Designing a minibinder for a glutaredoxin family protein from Gracilibacillus thailandensis

Target sequence: MKGENVMKQVILYSSDHCIFCVKMKEWLKQNQISYIDKNLKKREYSQELKQYNAVGIPFILIIDNKTNDKKIVQGFQPDLVKKYLND

Starting binder sequence: MEKIEVEIKFDKKGNIDEDDLKRVHDKIYEKIGIPFDLNKLKAVIKKKGIVQLKDGSYMANQALIVEDYVLPVHYIKLGKNRYKAIVYIIKQ

Predicted complex (target, then binder):
């Protein structure tokens, strides 16, 4: 999704101890979706997640680079990620 | 080997029974000693969030985060709305 990847930023908050974080990374790579991985072993990323009042991980933030609109996907939901990338 | 196990029931809306939710919460609290939002636990442990893996096992589609703890949830299906919930206690 070359043009779509440039228009939207994907940020994944993850942990190595989370199987659905691994599966989300695999899905993103298989679908050629570029993303920034923010692993929670770094305290700063854990604090960012707390500020979103997040339930858990995987936690995906999709930012429209043109409008700065933000969409959040809680948990392993690839269909919802795909929907928000195409909106 | 750090885990807790609770037999749970989901209601018609797919929400965990409130007494079961409290038991899961209390067992996690016994292990980690950190208070956390019961509503976040409820959001992780919902019927619609259960995903069956290729090997036939069941997992929640997200892991609960409490401070430095990562809490993935596995299930053993006992019936249509009955599961054994297995919460792993992992300090990062």
């Amino acid at each position: 999704m070359k043009g779509e990847n440039v228009m939207k930023q994907v940020i994944l908050y993850s942990s190595d101890h989370c199987i659905f974080c691994v599966k989300m990374k695999e899905w993103l790579k298989q679908n050629q979706i570029s993303y920034i991985d923010k692993n929670l072993k770094k305290r700063e990323y854990s604090q960012e997640l707390k500020q979103y009042n997040a339930v858990g991980i995987p936690f995906i933030l999709i930012i429209d680079n043109k409008t700065n609109d933000k969409k959040i996907v809680q948990g392993f939901q690839p269909d919802l990620v795909k929907k928000y990338l195409n909106d | 080997m750090e885990k807790i196990e609770v037999e749970i029931k989901f209601d018609k809306k797919g929400n965990i029974d409130e007494d079961d939710l409290k038991r899961v919460h209390d067992k996690i609290y016994e292990k980690i000693g950190i208070p956390f939002d019961l509503n976040k636990l409820k959001a992780v442990i919902k019927k619609k969030g259960i995903v069956q893996l290729k090997d036939g096992s069941y997992m929640a589609n997200q892991a609960l985060i409490v401070e430095d703890y990562v809490l993935p949830v596995h299930y053993i299906k006992l019936g249509k709305n009955r599961y054994k919930a297995i919460v792993y206690i992992i300090k990062q």

All structures and outcomes here are predictions from a model, and none has been checked by experiment.

1. Problem: The starting binder is the first template, the best design so far. Its Leu64, on a strand, rests against target Val55. What does the edit L64I do? Solution: The candidate is predicted to weaken binding. Ile64 only grazes target Val55 and Gly56, while binder Lys40 loses target Asn53 and binder Leu53 loses target Phe20. Branching close to the backbone probably fits less well here.

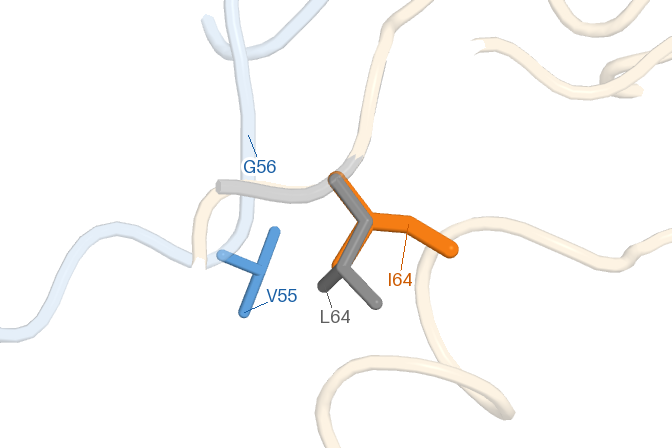
L64I beside target Val55 and Gly56, with the old side chain in gray, the new in orange and target residues in blue. Throughout, dashed lines are the polar contacts of just the one model drawn; the text goes by what most predictions agree on, which may be fewer bonds.

2. Problem: Next to Leu64, binder Ile65 packs against target Leu40, Gly56 and Ile57 and pairs its backbone with Val55. How does L64K+I65V fare? Solution: It falls far behind in the prediction. No reliable bound arrangement emerges. Adding a charge and shortening a side chain could each spoil this hydrophobic contact.

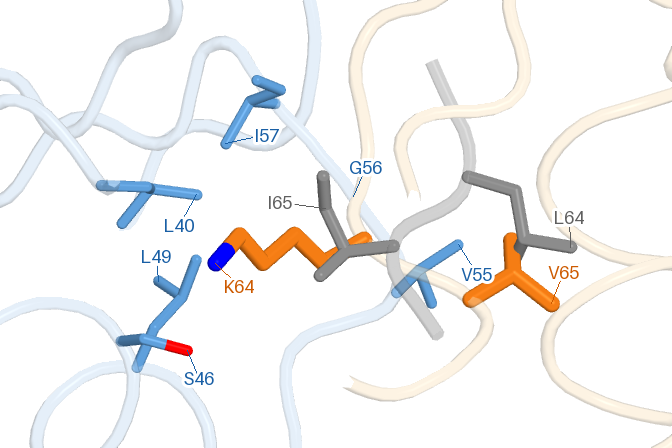
L64K+I65V overlaid on the template's pose, near target Leu40, Val55, Gly56 and Ile57.

3. Problem: Arg23, in the binder's first helix, has no consistent target contact. What follows from R23K? Solution: Predicted binding is essentially unchanged. Lys23 keeps the charge and likewise stays off the interface, though binder Gln92 gains contact with target His17.

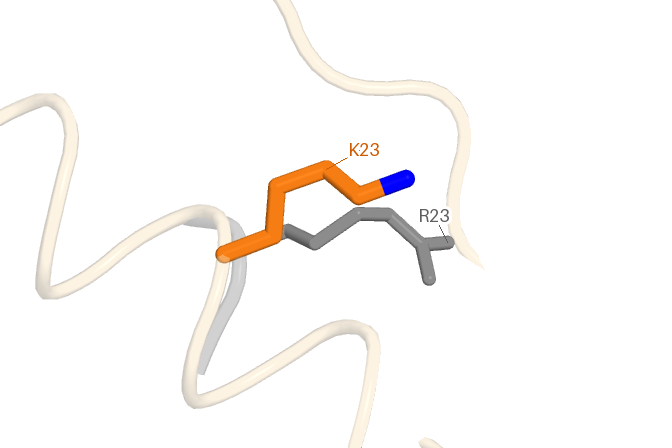
R23K, with no target residue close enough to draw.

4. Problem: Binder Val44, in the second helix, brushes target Val55, and binder Ala60, on a strand, brushes target Phe20. What does V44I+A60D do? Solution: The pair is predicted to destabilize the complex. Ile44 packs against Val55, but binder Ala43 and Leu64 lose it, perhaps through crowding. Asp60 remains marginal, and binder Gln62 reaches target Gln74. Either edit could be responsible.

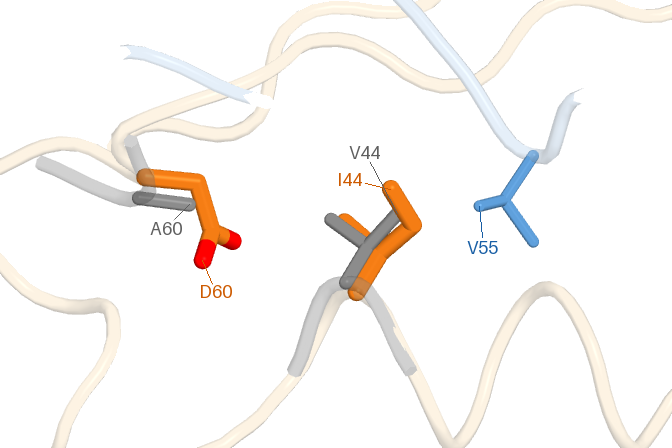
V44I+A60D with target Val55.

5. Problem: Binder Ala43 lies against target Val55, and binder loop residue Pro72 skims target His17. How does A43S+P72D compare? Solution: It comes out behind in the prediction. Ser43 hardly reaches Val55, Asp72 only skims His17 and Ile19, and binder Gln62 picks up target Gln74. Weaker packing or the loss of proline's rigidity may be the cost.

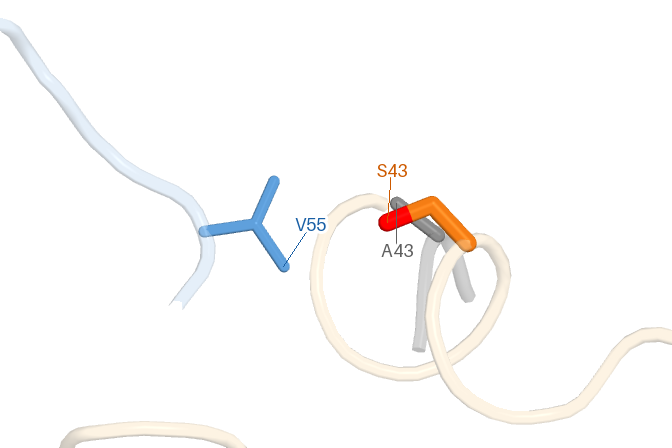
A43S with target Val55.

6. Problem: Val51, on a binder strand, packs against target Phe20. What happens with V51A? Solution: The prediction stays about level. Ala51 still meets the aromatic ring, suggesting that valine's extra bulk contributes little.

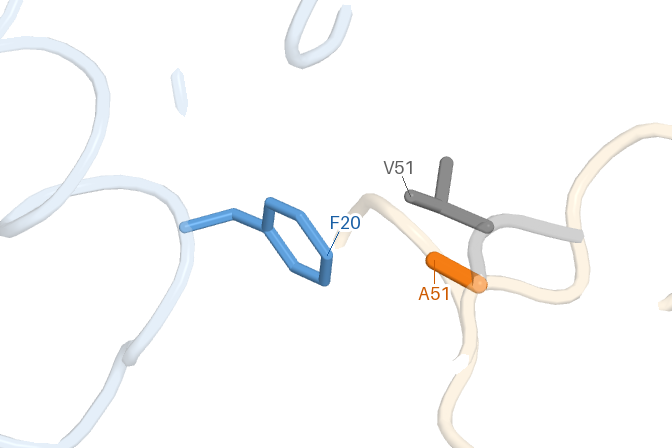
V51A with target Phe20.

7. Problem: Binder Lys40, in the second helix, hydrogen-bonds to target Asn53 and the Ala54 backbone and packs against Asn53 and Val55. Binder Leu64 also covers Val55. What does K40M+L64E do? Solution: It is predicted to diminish binding sharply. Both new residues barely reach the target. Binder Ile65 loses its backbone bond to Val55 and its packing on Gly56, and binder Glu67 loses its salt bridge to target Lys50. Methionine cannot replace lysine's hydrogen bonds and glutamate suits a nonpolar patch poorly, so both may contribute.

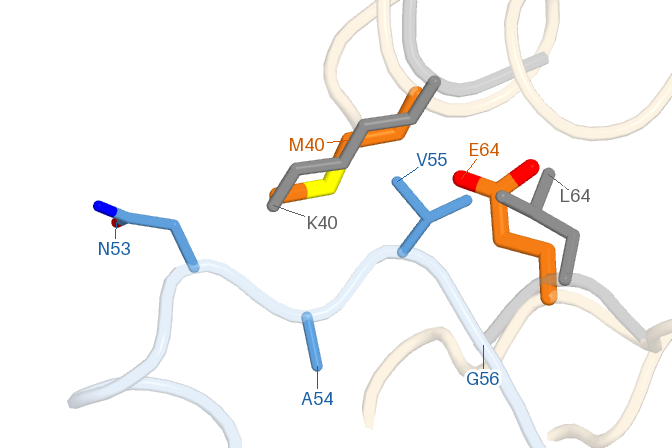
K40M+L64E with target Asn53, Ala54, Val55 and Gly56.

8. Problem: Binder Glu67, in a loop, forms a salt bridge with target Lys50, while binder Ala60 grazes target Phe20. What is the effect of A60Y+E67Q? Solution: The candidate is predicted to weaken binding. Neutral Gln67 gives up the bridge and only brushes target Ser46, Tyr60 adds no real packing, and binder Lys40 loses part of its hold on target Asn53 and Ala54. The lost charge pair is a plausible cause, though it is not isolated.

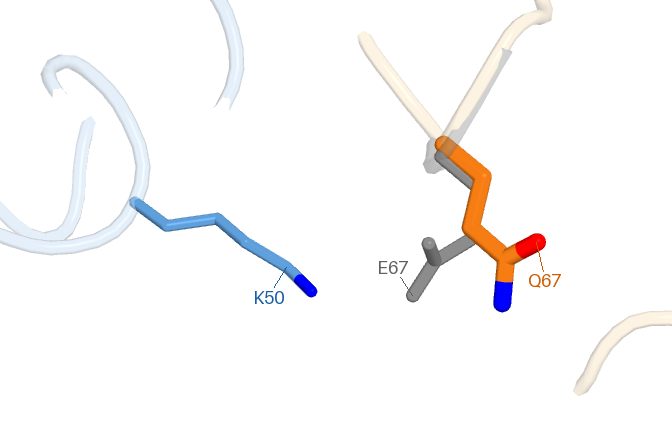
E67Q with target Lys50.

9. Problem: Binder Val51 sits against target Phe20. How does V51L fare? Solution: It is predicted to strengthen binding and becomes the template. Leu51 packs on Phe20, while binder Leu53 loses that contact. Leucine's longer reach may cover the ring better than valine or alanine does.

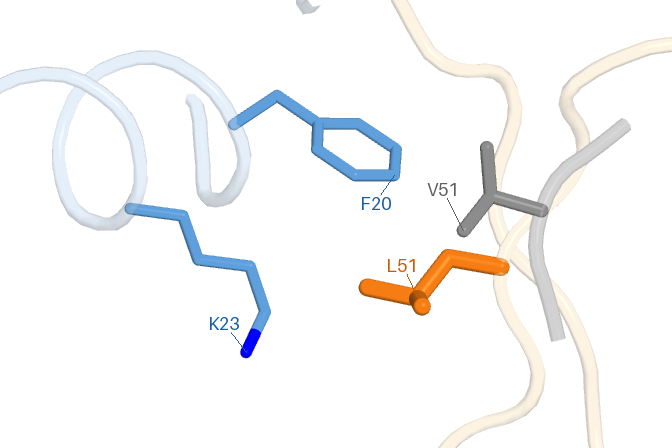
V51L with target Phe20 and Lys23.

10. Problem: Binder loop residue Ala63 shares a backbone hydrogen bond with target Ile57, and binder Lys40 holds target Asn53, Ala54 and Val55. What does K40Q+A63R do? Solution: The edits are predicted to destabilize the complex severely. The model finds no dependable placement for the binder. Glutamine may fall short of lysine's partners, or arginine may be too bulky for its site.

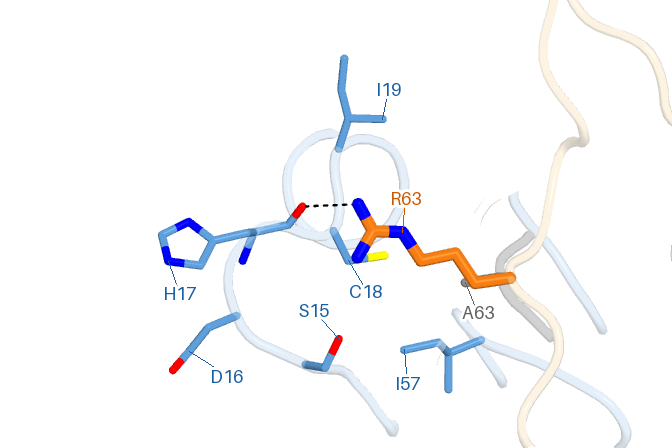
A63R near target His17, Cys18, Ile19 and Ile57.

11. Problem: Binder Ala60 has only glancing contact with target Phe20. What about A60P? Solution: Predicted binding hardly moves. Pro60 is equally peripheral, and binder Asn61 gains contact with target Gly75. The backbone here apparently accommodates proline's ring.

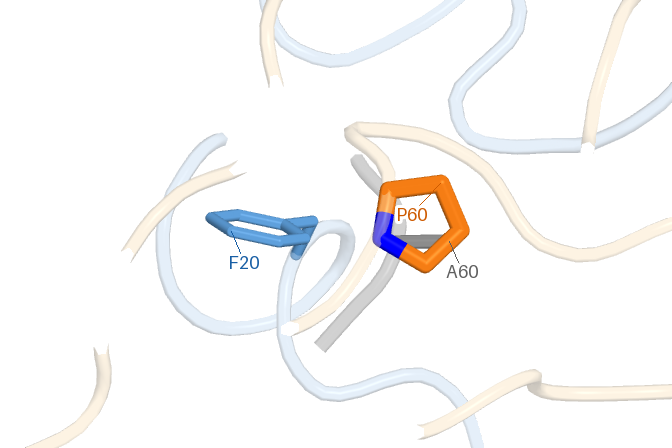
A60P with target Phe20.

12. Problem: Binder Ala63 bonds through its backbone to target Ile57. What does A63K do alone? Solution: It comes out far behind in the prediction. Lys63 keeps that bond, adds one to the target's His17 backbone and packs on Cys18, while binder Gln62 packs on target Gln74. However, binder Leu64, Glu67 and Val70 lose target Val55, Lys50 and Ser15, respectively. The long side chain probably shifts the neighboring strand out of place.

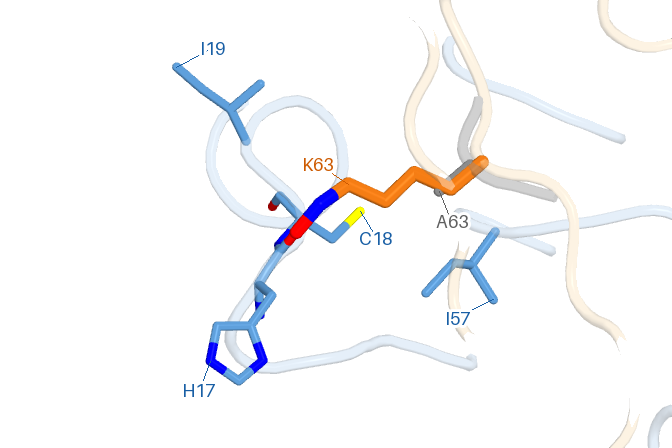
A63K with target His17, Cys18, Ile19 and Ile57.

13. Problem: The binder's terminal Gln92 hydrogen-bonds to target Ser15. How does Q92N compare? Solution: The two are about even in the prediction. Asn92 keeps the bond and also packs on target Leu40 and bonds to its backbone. Such contacts may count for little at a mobile chain end.

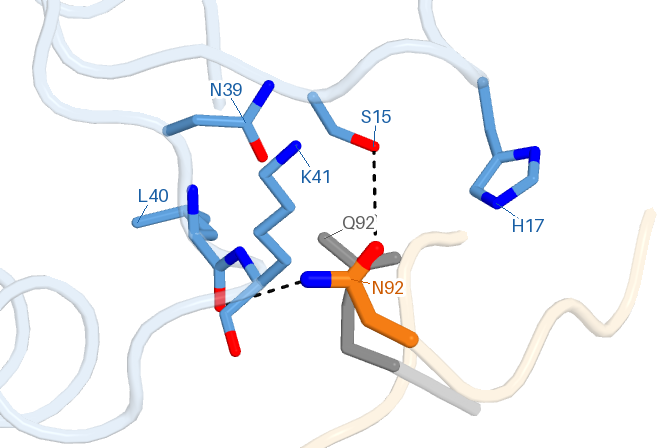
Q92N with target Ser15, Asn39 and Leu40.

14. Problem: Binder Ala60 lies at the edge of target Phe20. What follows from A60V? Solution: This edit is predicted to weaken binding greatly. Val60 also just grazes the ring, so the contacts do not explain the drop. Since proline is tolerated, valine's branched shape may strain the local binder structure.

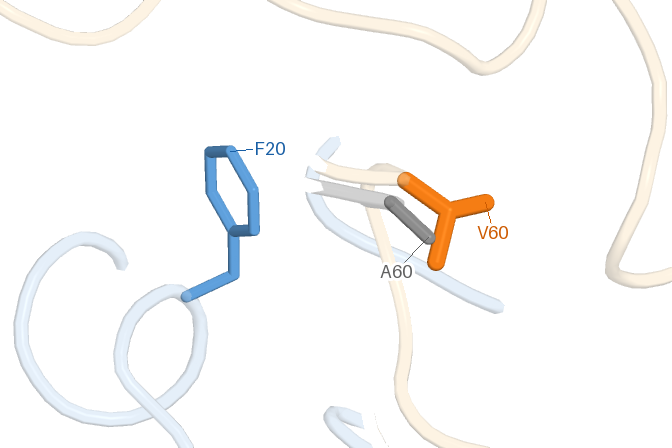
A60V with target Phe20.

15. Problem: In the binder's loops, Gln62 hydrogen-bonds to target Gln74 and Ile90 packs against target His17. What does Q62R+I90V do? Solution: A large loss of binding is predicted. Arg62 keeps the bond and packs on target Val55, Gln74 and Gly75, and Val90 still meets His17. Binder Leu53 regains target Phe20, while binder Val70 loses target Ser15. These contacts give no clear explanation, and neither edit can be singled out.

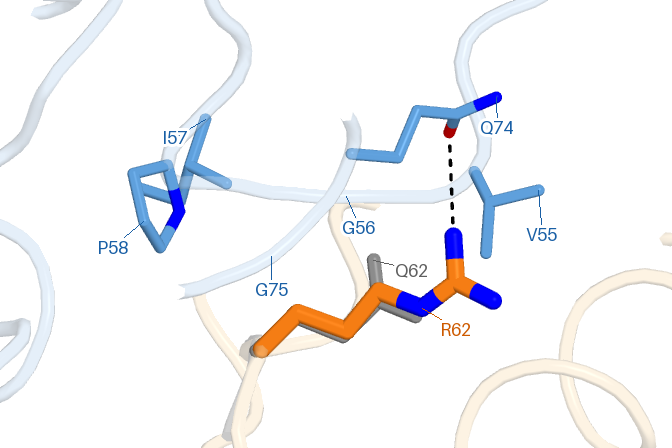
Q62R with target Val55, Gln74 and Gly75.

16. Problem: Binder Gln92 is hydrogen-bonded to target Ser15. What happens with Q92D? Solution: The prediction shows no appreciable change. Asp92 preserves the bond, though binder Val70 loses Ser15. As with asparagine, a shorter polar group seems sufficient.

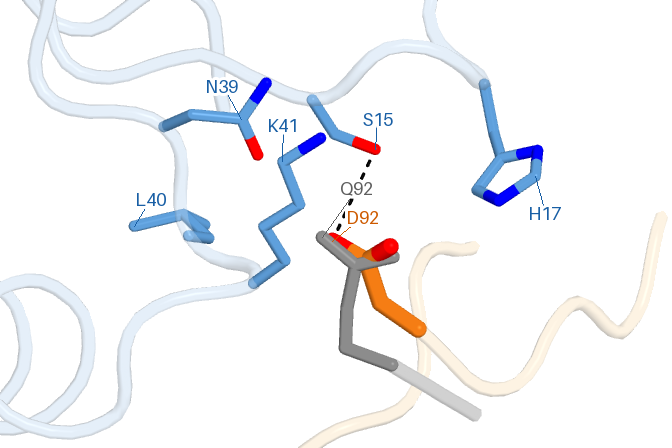
Q92D with target Ser15, Asn39 and Lys41.

17. Problem: Gly49, in a binder loop, makes no lasting contact with the target. What does G49A do? Solution: It is predicted to stabilize the complex, and this candidate becomes the template. Ala49 also stays clear of the target. Binder Leu53 regains target Phe20, and binder Gln92 bonds to target Asn39 and packs on Lys41, while binder Val70 loses target Ser15. The benefit is probably indirect, perhaps from a stiffer loop.

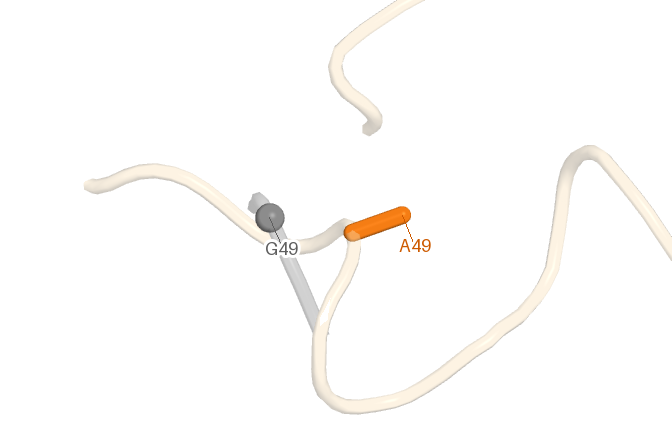
G49A, with no target residue near enough to draw.

18. Problem: Binder Ala43 packs against target Val55, and binder Gln62 against target Gly75. How does A43Q+Q62M fare? Solution: The pair is predicted to boost binding and is kept. Gln43 maintains contact with Val55, while Met62 spreads across target Val55, Gly56, Gln74 and Gly75. A flexible, nonpolar side chain plausibly suits that surface, but the gain cannot be assigned to either edit alone.

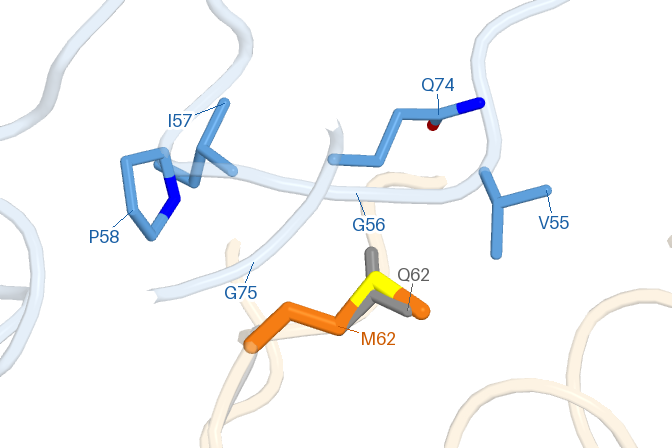
Q62M with target Val55, Gly56, Gln74 and Gly75.

The best design carries A43Q+G49A+V51L+Q62M. It comes out far ahead of the starting binder in the prediction, and its interface is modelled with confidence.

Final binder sequence: MEKIEVEIKFDKKGNIDEDDLKRVHDKIYEKIGIPFDLNKLKQVIKKKAILQLKDGSYMANMALIVEDYVLPVHYIKLGKNRYKAIVYIIKQ

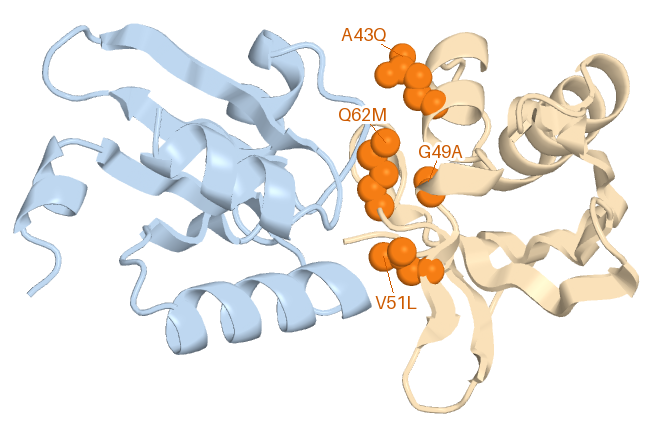
The final complex, with the target in pale blue, the binder in pale orange and side chains that differ from the start as orange spheres.

The predictions favor a binder whose backbone bonds to the target through Asn61, Ala63 and Ile65, partnering target Phe76, Ile57 and Val55, respectively. Around these bonds they favor nonpolar packing: binder Met62, Leu64 and Ile65 along the target's Val55 loop, with Gln43 also against Val55. Binder Leu51, Leu53 and Met59 cover target Phe20, and Leu51 reaches Phe76 as well.

Polar contacts complete the modelled interface. Binder Lys40 hydrogen-bonds to target Asn53 and Ala54, and binder Glu67 and Asp68 pair with target Lys50 and Arg43. At binder position 92, glutamine, asparagine and aspartate all serve to bond with target Ser15. Away from the interface, alanine is preferred to glycine at binder position 49.

On the binder, the predictions argue against a long, charged side chain at 63, valine at 60 and isoleucine at 64. Charge at 64, replacement of Lys40 or Glu67, and arginine at 62 also warrant caution, although each appears only alongside another edit.